# Substitutions at the interface between an antibody Fv and a DUF3168 protein

The target is a DUF3168 domain-containing protein from Betaproteobacteria, or possibly one domain of it: MIQQDLFAALAGVAGGRVYPNVAPNNVQKPYVVYARVSSAPENTLADGAPIENTRLQVDCFDITYAAAVALAETVKAAMKSSAITHVLLLEQDQFEPEALLHRVILDFSIWN

The starting Fv has these heavy-chain (HC) and light-chain (LC) variable domains: VH: QVQLVQSGAELKKPGASVKLSCKASGYNFTDDVSSWVKQATGQGLEWIGEIVFTNGLAYYNEKFKGRATLTADKSTSTAYMELRSLRSEDSAVYFCARLNREDAKWIWGTGTTVTVSS VL: DIQMTQSPSSLSASVGDRVTITCKASDHIYLFLAWYQQKPGQAPRLLISGATRLQTGVPSRFSGSGTGKDYTLTISSLQPEDFATYYCQQLMKPPYTFGGGTKVEIK

In silico complex, binder last:
């Protein structure tokens, strides 16, 4: 369910080039890759029933630094307008020298 | 074939403003990125800034921050640069460049000459 | 800001000479570097992207090399049409600064 909700929230980002785990070879830029890093049950204070906390990594790729940052801003806006309860834990600038791509990593904590 | 059409030469007085345009023709781009570069006569290249069309995010060389404003119109694939409070040292050729996403190359316009004189 | 120090600022050379131009970045730029050739009255022409990637239509006598902060453009055998000004530009992060340029003149 969370995978479907996440895909729906990000569907309009990067012209729809949003992929779980790995992007296709020779993908057009920009594109987004997301992956679940971990998922753990978490009890509520009210009744002890578990809710699930998921760590989600969203990688934003583009040719220029500014364009990768702009893509990351679009992802953050898409998450904010979704019904998904989340917190952004980390935003980190990275790069892929072999591909000459800039990469912005967004690390979300999600509750479902 | 993609071409960049830059606006025509400008003659301005000190203290005025100028707004230059740069339109990509022959093709509709999505996720456009444009860059601007200054070159005064006999001088080197000086990067002014970059704008991302999708959300208007712009980065500036600090030397131009506060006087330069980059804007973009997604519907016409046109980038704009406005330079305010013109001085004689702003006399230069101003190039625009647009990112070609197929080959990751910058396509350069032929430049717009701005002359600032009293 | 990443500063680009290009040297020499000018040089005189003869047809057939090997020419070497260097750019040093103030921080690591991880091959995010372009080399341009510019002739008077013209827009810059991209020669090399990604520090080493020769552009289509650029003669093979042009080559780029480097790692980390130190990058080199080499012209293995200078031709009459190569007398121009050359610029490096870092593309790692804004501001995307240029080197000061190297004017290559006929001896």
């Amino acid at each position: 369910m969370i995978q479907q909700d996440l895909f729906a929230a990000l569907a309009g980002v990067a012209g729809g080039r949003v992929y779980p785990n790995v992007a296709p070879n020779n993908v057009q830029k920009p594109y987004v890759v997301y992956a679940r890093v971990s998922s753990a049950p978490e009890n509520t204070l009210a009744d002890g029933a578990p809710i699930e906390n998921t760590r989600l990594q969203v990688d934003c790729f583009d040719i220029t630094y500014a364009a990768a940052v702009a893509l990351a801003e679009t992802v953050k806006a898409a998450m904010k307008s979704s019904a998904i309860t989340h917190v952004l834990l980390l935003e980190q600038d990275q790069f892929e020298p072999e591909a000459l791509l800039h990469r912005v990593i967004l690390d979300f904590s999600i509750w479902n | 074939q993609v071409q960049l059409v830059q606006s025509g030469a400008e003659l301005k007085k000190p203290g005025a403003s100028v707004k230059l345009s740069c339109k990509a023709s022959g093709y509709n781009f999505t996720d456009d990125v444009s860059s601007w570069v200054k070159q005064a006569t006999g001088q080197g290249l000086e990067w002014i800034g970059e704008i991302v069309f999708t959300n208007g995010l712009a980065y500036y060389n600090e030397k131009f921050k506060g006087r330069a404003t980059l804007t973009a119109d997604k519907s016409t694939s046109t980038a704009y640069m406005e330079l305010r409070s013109l001085r004689s040292e702003d006399s230069a050729v101003y190039f625009c460049a647009r990112l070609n996403r197929e080959d990751a190359k910058w396509i350069w316009g032929t430049g717009t000459t701005v002359t600032v004189s009293s | 800001d990443i500063q680009m120090t290009q040297s020499p600022s000018s040089l005189s050379a003869s047809v057939g000479d090997r020419v070497t131009i260097t750019c040093k970045a103030s921080d690591h730029i991880y091959l995010f570097l372009a080399w341009y050739q510019q002739k008077p009255g013209q827009a810059p022409r991209l020669l090399i992207s990604g520090a080493t990637r020769l552009q289509t239509g650029v003669p093979s006598r042009f080559s780029g090399s480097g790692t980390g902060k130190d990058y080199t453009l080499t012209i293995s055998s200078l031709q009459p049409e190569d007398f121009a000004t050359y610029y490096c530009q870092q593309l790692m992060k804004p501001p995307y600064t240029f080197g000061g340029g190297t004017k290559v003149e006929i001896k």

Numbering is sequential along each chain, and residues without an HC or LC prefix belong to the target. The HC faces target Arg17, Pro30 and the stretch from Asp62 into the helix carrying Ala66, Val69 and Ala70. The LC reaches Tyr65 and the surface running from Phe95 to His102.

All structures and binding outcomes here are computed, and no affinity measurement backs them. Each step is compared with the parent sequence, the best design up to that point.

## CDR-H2 and CDR-H3

In step 1, HC L57F is predicted to be tolerated, with no appreciable change. HC Leu57 rests on Val69 and Ala70, and the larger ring also reaches Ala66. However, HC Val52 loses its contact with Ala66, and LC Met92 its backbone hydrogen bond to His102, which may offset the gain. The parent sequence stays.

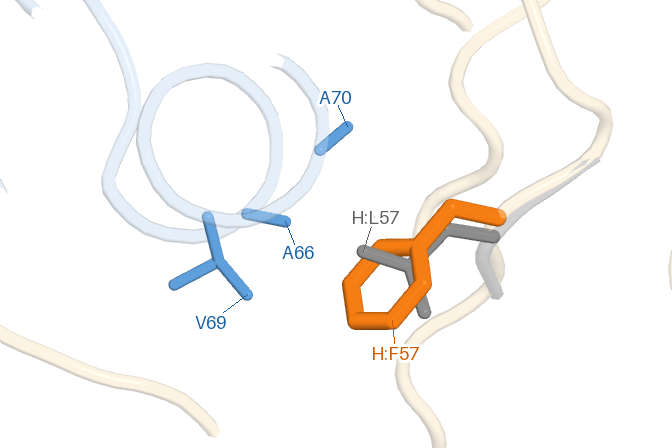
HC L57F beside target Ala66, Val69 and Ala70, with the old side chain in gray, the new one in orange and target residues in blue. Each close-up shows one of several predicted models, with close polar atoms joined by dashes; the text goes by what most predictions agree on, which may be fewer bonds.

Step 2 combines HC V52K and HC R101A and is predicted to be severely damaging, leaving no reliable binding geometry. HC Val52 normally fits against Ala66, Ala67 and Ala70, a nonpolar patch poorly suited to lysine. HC Arg101 lies against Pro30 and forms a salt bridge with Asp62, which alanine cannot do. Either substitution could be responsible.

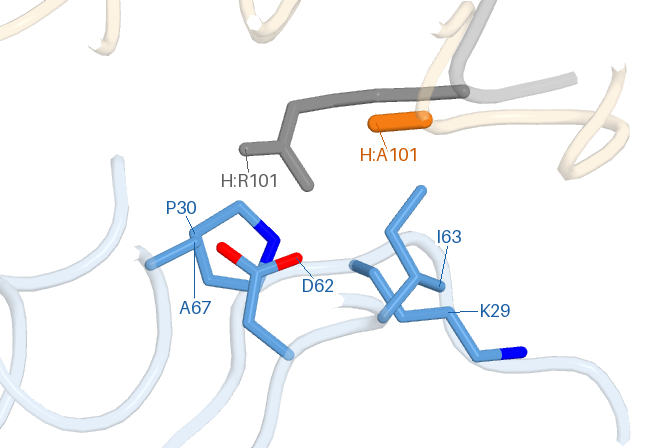
HC R101A with target Lys29, Pro30, Asp62, Ile63 and Ala67.

## CDR-L1 and CDR-L3

LC Y30N with LC Y96W, in step 3, is also predicted to be highly damaging, and the complex cannot be modelled with confidence. The pair removes the LC Tyr30 ring from Phe95 and replaces LC Tyr96, which hydrogen-bonds to the Tyr65 backbone. Crowding by the bulkier tryptophan is plausible, but the two effects are not separated.

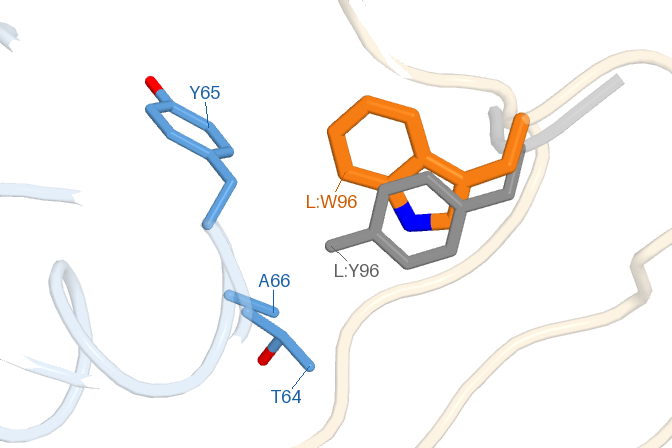
LC Y96W, laid onto the parent's pose, with target Thr64, Tyr65 and Ala66.

Step 4, LC M92L, is predicted to be tolerated and neutral. Leucine preserves both the hydrophobic contact with Phe95 and the backbone hydrogen bond to His102, so it appears interchangeable with methionine. It is not carried forward.

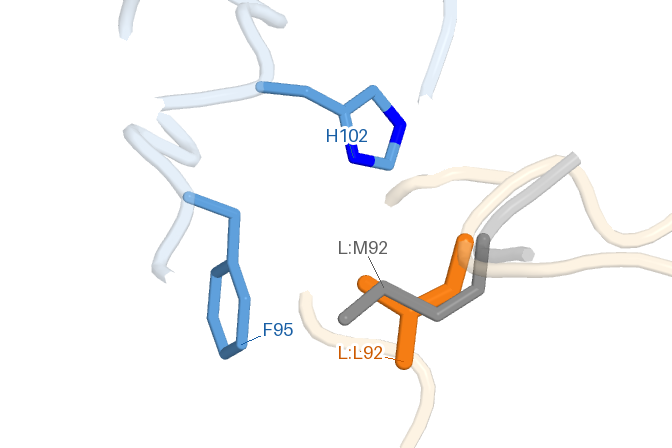
LC M92L with target Phe95 and His102.

For LC P94D in step 5, the predicted effect is severely damaging, and the Fv has no dependable placement on the target. LC Pro94 sits against Tyr65. Aspartate probably costs both this nonpolar contact and the constraint that proline places on the loop, while bringing a charge next to an aromatic ring.

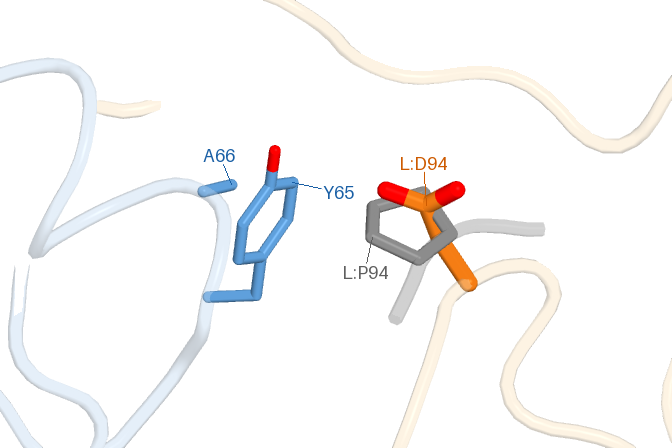
LC P94D with target Tyr65 and Ala66.

## CDR-H3 and the light-chain loops

Step 6 pairs HC A104S with LC L91E and is predicted to be advantageous. HC Ala104 only grazes Ile63, whereas serine settles against it. LC Glu91 keeps the hydrogen bond that leucine made to His102, as expected for a bond made through the backbone. The closer fit at Ile63 may help, but neither substitution is tested alone. Both enter the parent sequence.

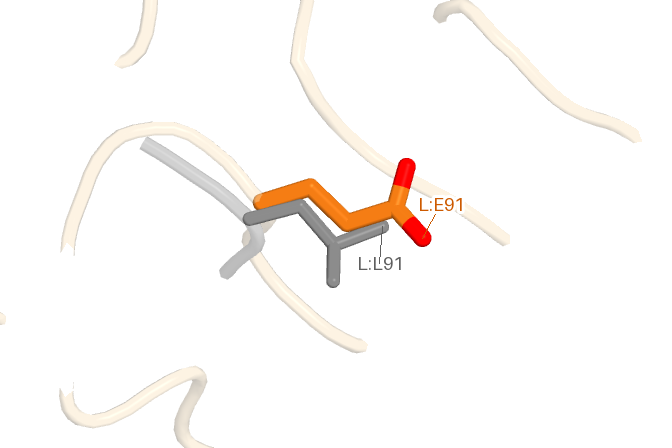
LC L91E, with no target residue near enough to be drawn.

In step 7, HC R101L plus LC F32K is predicted to be severely damaging, with no trustworthy model of the complex. In the parent sequence, HC Arg101 contacts Lys29 and Pro30 and pairs with Asp62, and leucine cannot supply that charge. LC Phe32 nestles among Phe95, Pro97, Leu100, Leu101 and His102, largely nonpolar surroundings for a lysine. Either loss could explain the result.

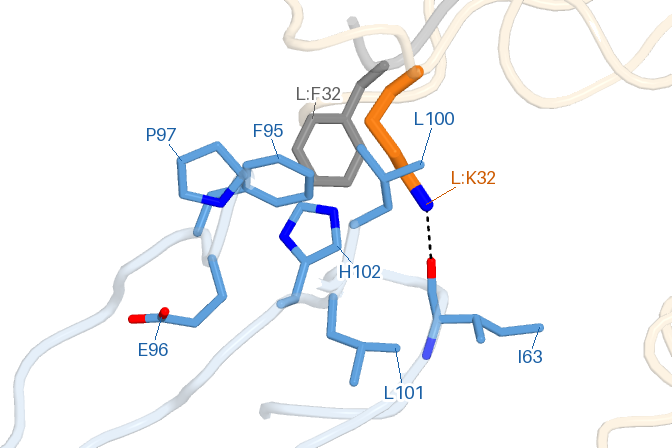
LC F32K with target Ile63, Phe95, Glu96, Pro97, Leu100, Leu101 and His102.

Step 8, the reversion HC S104A together with LC Y30I, is predicted to be damaging. The restored alanine still contacts Ile63, while LC Ile30 meets Pro97 instead of the tyrosine's partner, Phe95. That shift may matter, though the lost serine hydroxyl could also contribute.

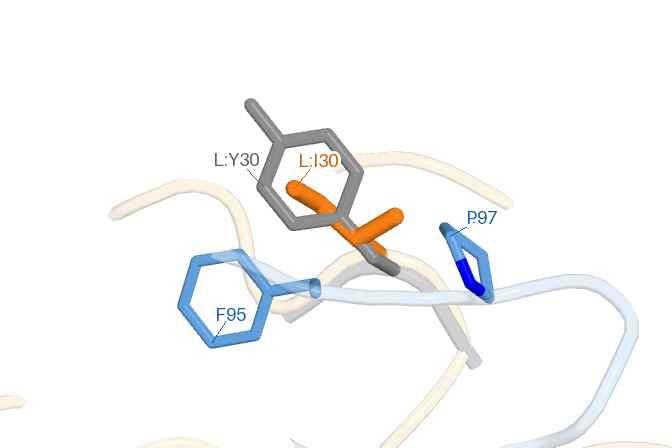
LC Y30I with target Phe95 and Pro97.

LC M92N is predicted to be damaging in step 9. Methionine lies against Phe95, but the shorter, polar asparagine only brushes Tyr65, Phe95 and His102. Since leucine serves as well as methionine, the position seems to need a nonpolar side chain long enough to reach Phe95.

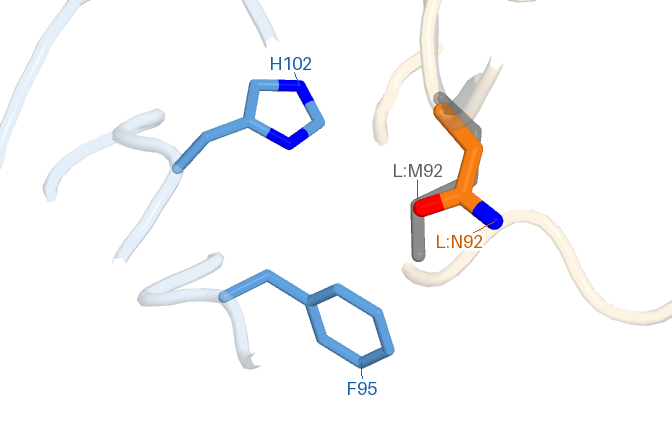
LC M92N with target Phe95 and His102.

Step 10 introduces LC Y96L, which is predicted to be advantageous and joins the parent sequence. The tyrosine's hydrogen bond to the Tyr65 backbone disappears, and leucine makes no persistent target contact, so the contacts do not explain the gain. A smaller residue may let the neighboring loops settle better, which would also fit the result for the pair containing tryptophan.

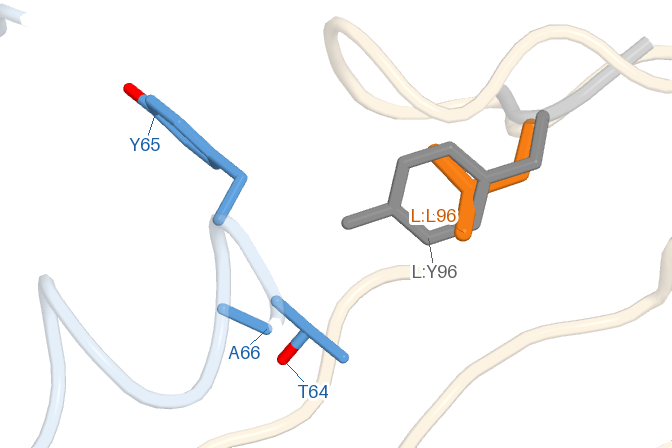
LC Y96L with target Thr64, Tyr65 and Ala66.

## CDR-L2, CDR-L1 and CDR-H2

In step 11, LC T52S is predicted to be tolerated, making no real difference. Neither small hydroxyl residue holds a steady contact with the target, and the parent sequence keeps threonine.

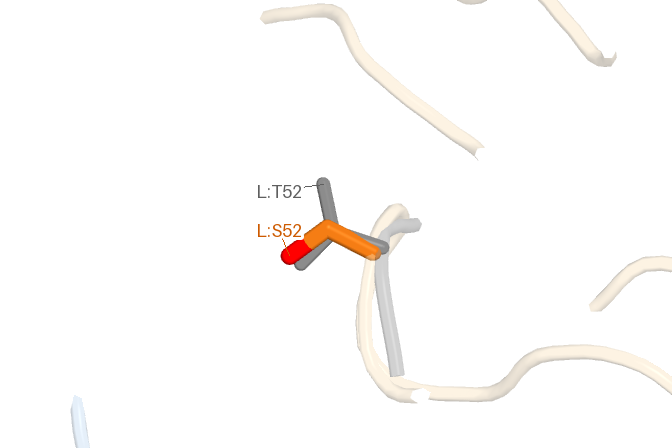
LC T52S, with no target residue within drawing range.

HC L57E with LC F32Y, in step 12, is predicted to be strongly damaging. Glutamate gives up the leucine's contacts with Val69 and Ala70 and places a negative charge near Glu73. Nearby, HC Tyr59 shifts from Tyr65 toward Val69. LC Tyr32 retains the phenylalanine's contacts and adds hydrogen bonds to the backbone of Glu96 and Leu101. Repulsion and lost packing on the helix are the likelier cause, although the tyrosine's own effect is unknown.

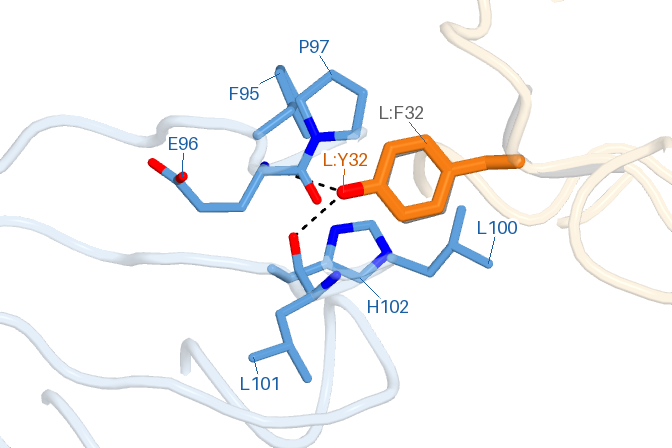
LC F32Y with target Phe95, Glu96, Pro97, Leu100, Leu101 and His102.

Step 13, LC F32G, is predicted to be damaging. Glycine vacates the space that the ring filled among Phe95, Pro97 and Leu100 to His102, keeping only a faint contact with Phe95. LC Tyr30 gains a contact with Pro97, which apparently does not compensate.

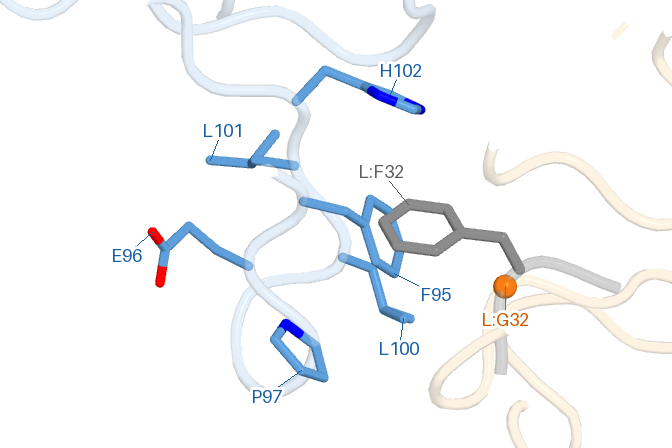
LC F32G with target Phe95, Glu96, Pro97, Leu100, Leu101 and His102.

For LC Y30K in step 14, the change is predicted to be tolerated, with no net effect, and is not adopted. Lysine only skims Phe95 and Pro97, so the tyrosine's packing on Phe95 appears dispensable. This cautions against blaming the outcomes of steps 3 and 8 simply on the loss of that ring.

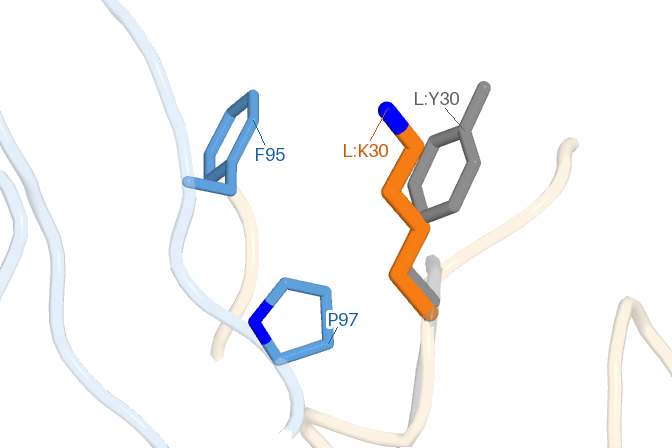
LC Y30K with target Phe95 and Pro97.

## The heavy-chain loops and CDR-L3

Step 15 combines HC A58T with LC M92L and is predicted to be tolerated, level with the parent sequence. HC position 58 stays clear of the target with either residue, and leucine again stands in for methionine against Phe95. Neither substitution is kept.

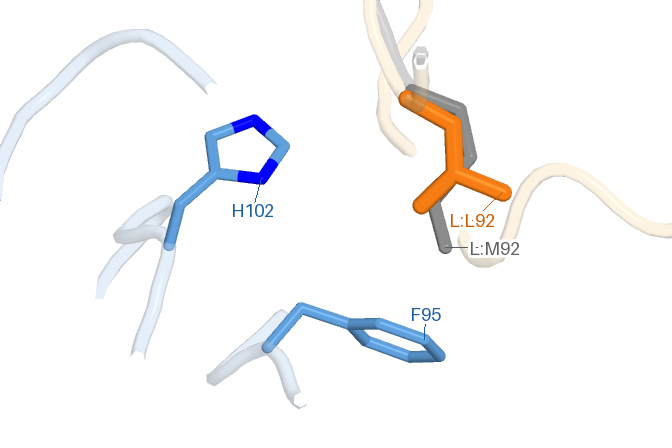
LC M92L with target Phe95 and His102.

HC S34A, in step 16, is predicted to be tolerated without benefit. This CDR-H1 position makes no lasting target contact as serine or alanine, so the hydroxyl seems unimportant to the interface. Serine remains.

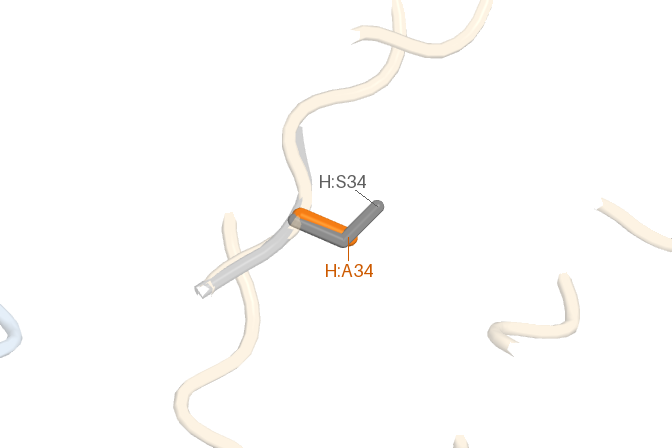
HC S34A, with no target residue close enough to appear.

In step 17, HC N100L is predicted to be tolerated and essentially neutral. Although it adjoins HC Arg101, neither residue at this position engages the target steadily. LC Phe32 loses its contact with Pro97 at no evident cost, and the parent sequence is unchanged.

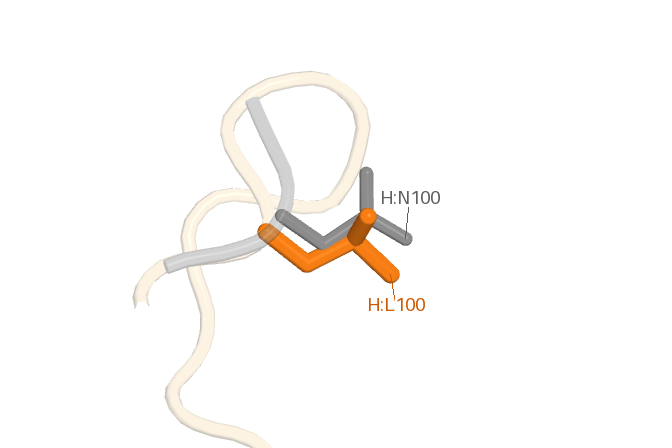
HC N100L, with no target residue near enough to be shown.

## The resulting complex

The best design overall is that of step 10, carrying HC A104S, LC L91E and LC Y96L. It is predicted to be much better than the starting Fv, and its interface is modelled with confidence.

Its sequence is: VH: QVQLVQSGAELKKPGASVKLSCKASGYNFTDDVSSWVKQATGQGLEWIGEIVFTNGLAYYNEKFKGRATLTADKSTSTAYMELRSLRSEDSAVYFCARLNREDSKWIWGTGTTVTVSS VL: DIQMTQSPSSLSASVGDRVTITCKASDHIYLFLAWYQQKPGQAPRLLISGATRLQTGVPSRFSGSGTGKDYTLTISSLQPEDFATYYCQQEMKPPLTFGGGTKVEIK

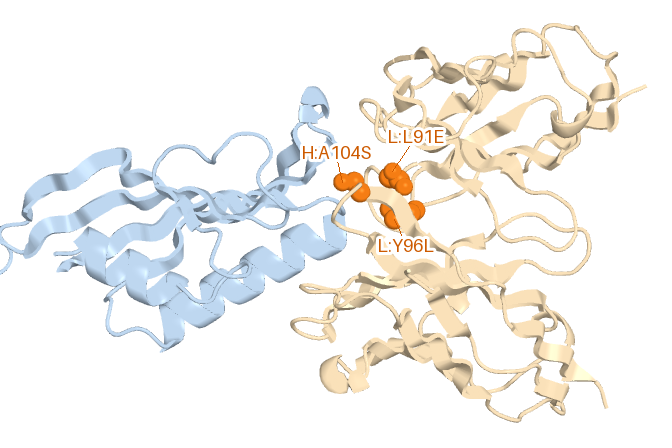
The whole final complex, with the target in pale blue, the binder in pale orange and side chains that differ from the start as orange spheres.

## What the target favors

On the LC side, the predictions favor an aromatic ring at LC position 32, filling the surface between Phe95 and His102, and methionine or leucine at LC position 92 against Phe95. They also favor keeping LC Pro94 against Tyr65. Leucine is preferred to tyrosine at LC position 96, despite the lost hydrogen bond. HC Ser104 and LC Glu91 are supported as a pair, while LC position 30 accepts tyrosine or lysine.

On the HC side, the helix face from Ala66 to Ala70 appears to suit nonpolar partners: valine at HC position 52 and leucine or phenylalanine at HC position 57. The salt bridge from HC Arg101 to Asp62 seems worth preserving, although that residue is only ever changed alongside another. The model also retains HC Asp31 paired with Arg17, and hydrogen bonds from HC Glu50 to Thr64, HC Asn55 to the Ala70 backbone and LC Arg53 to the Glu98 backbone, none of them tested by substitution.

The predictions argue against glycine at LC position 32, asparagine at LC position 92 and aspartate at LC position 94. On the weaker evidence of paired substitutions, they also discourage an acidic residue near Glu73, lysine against the nonpolar patches that meet HC Val52 and LC Phe32, and extra bulk at LC position 96.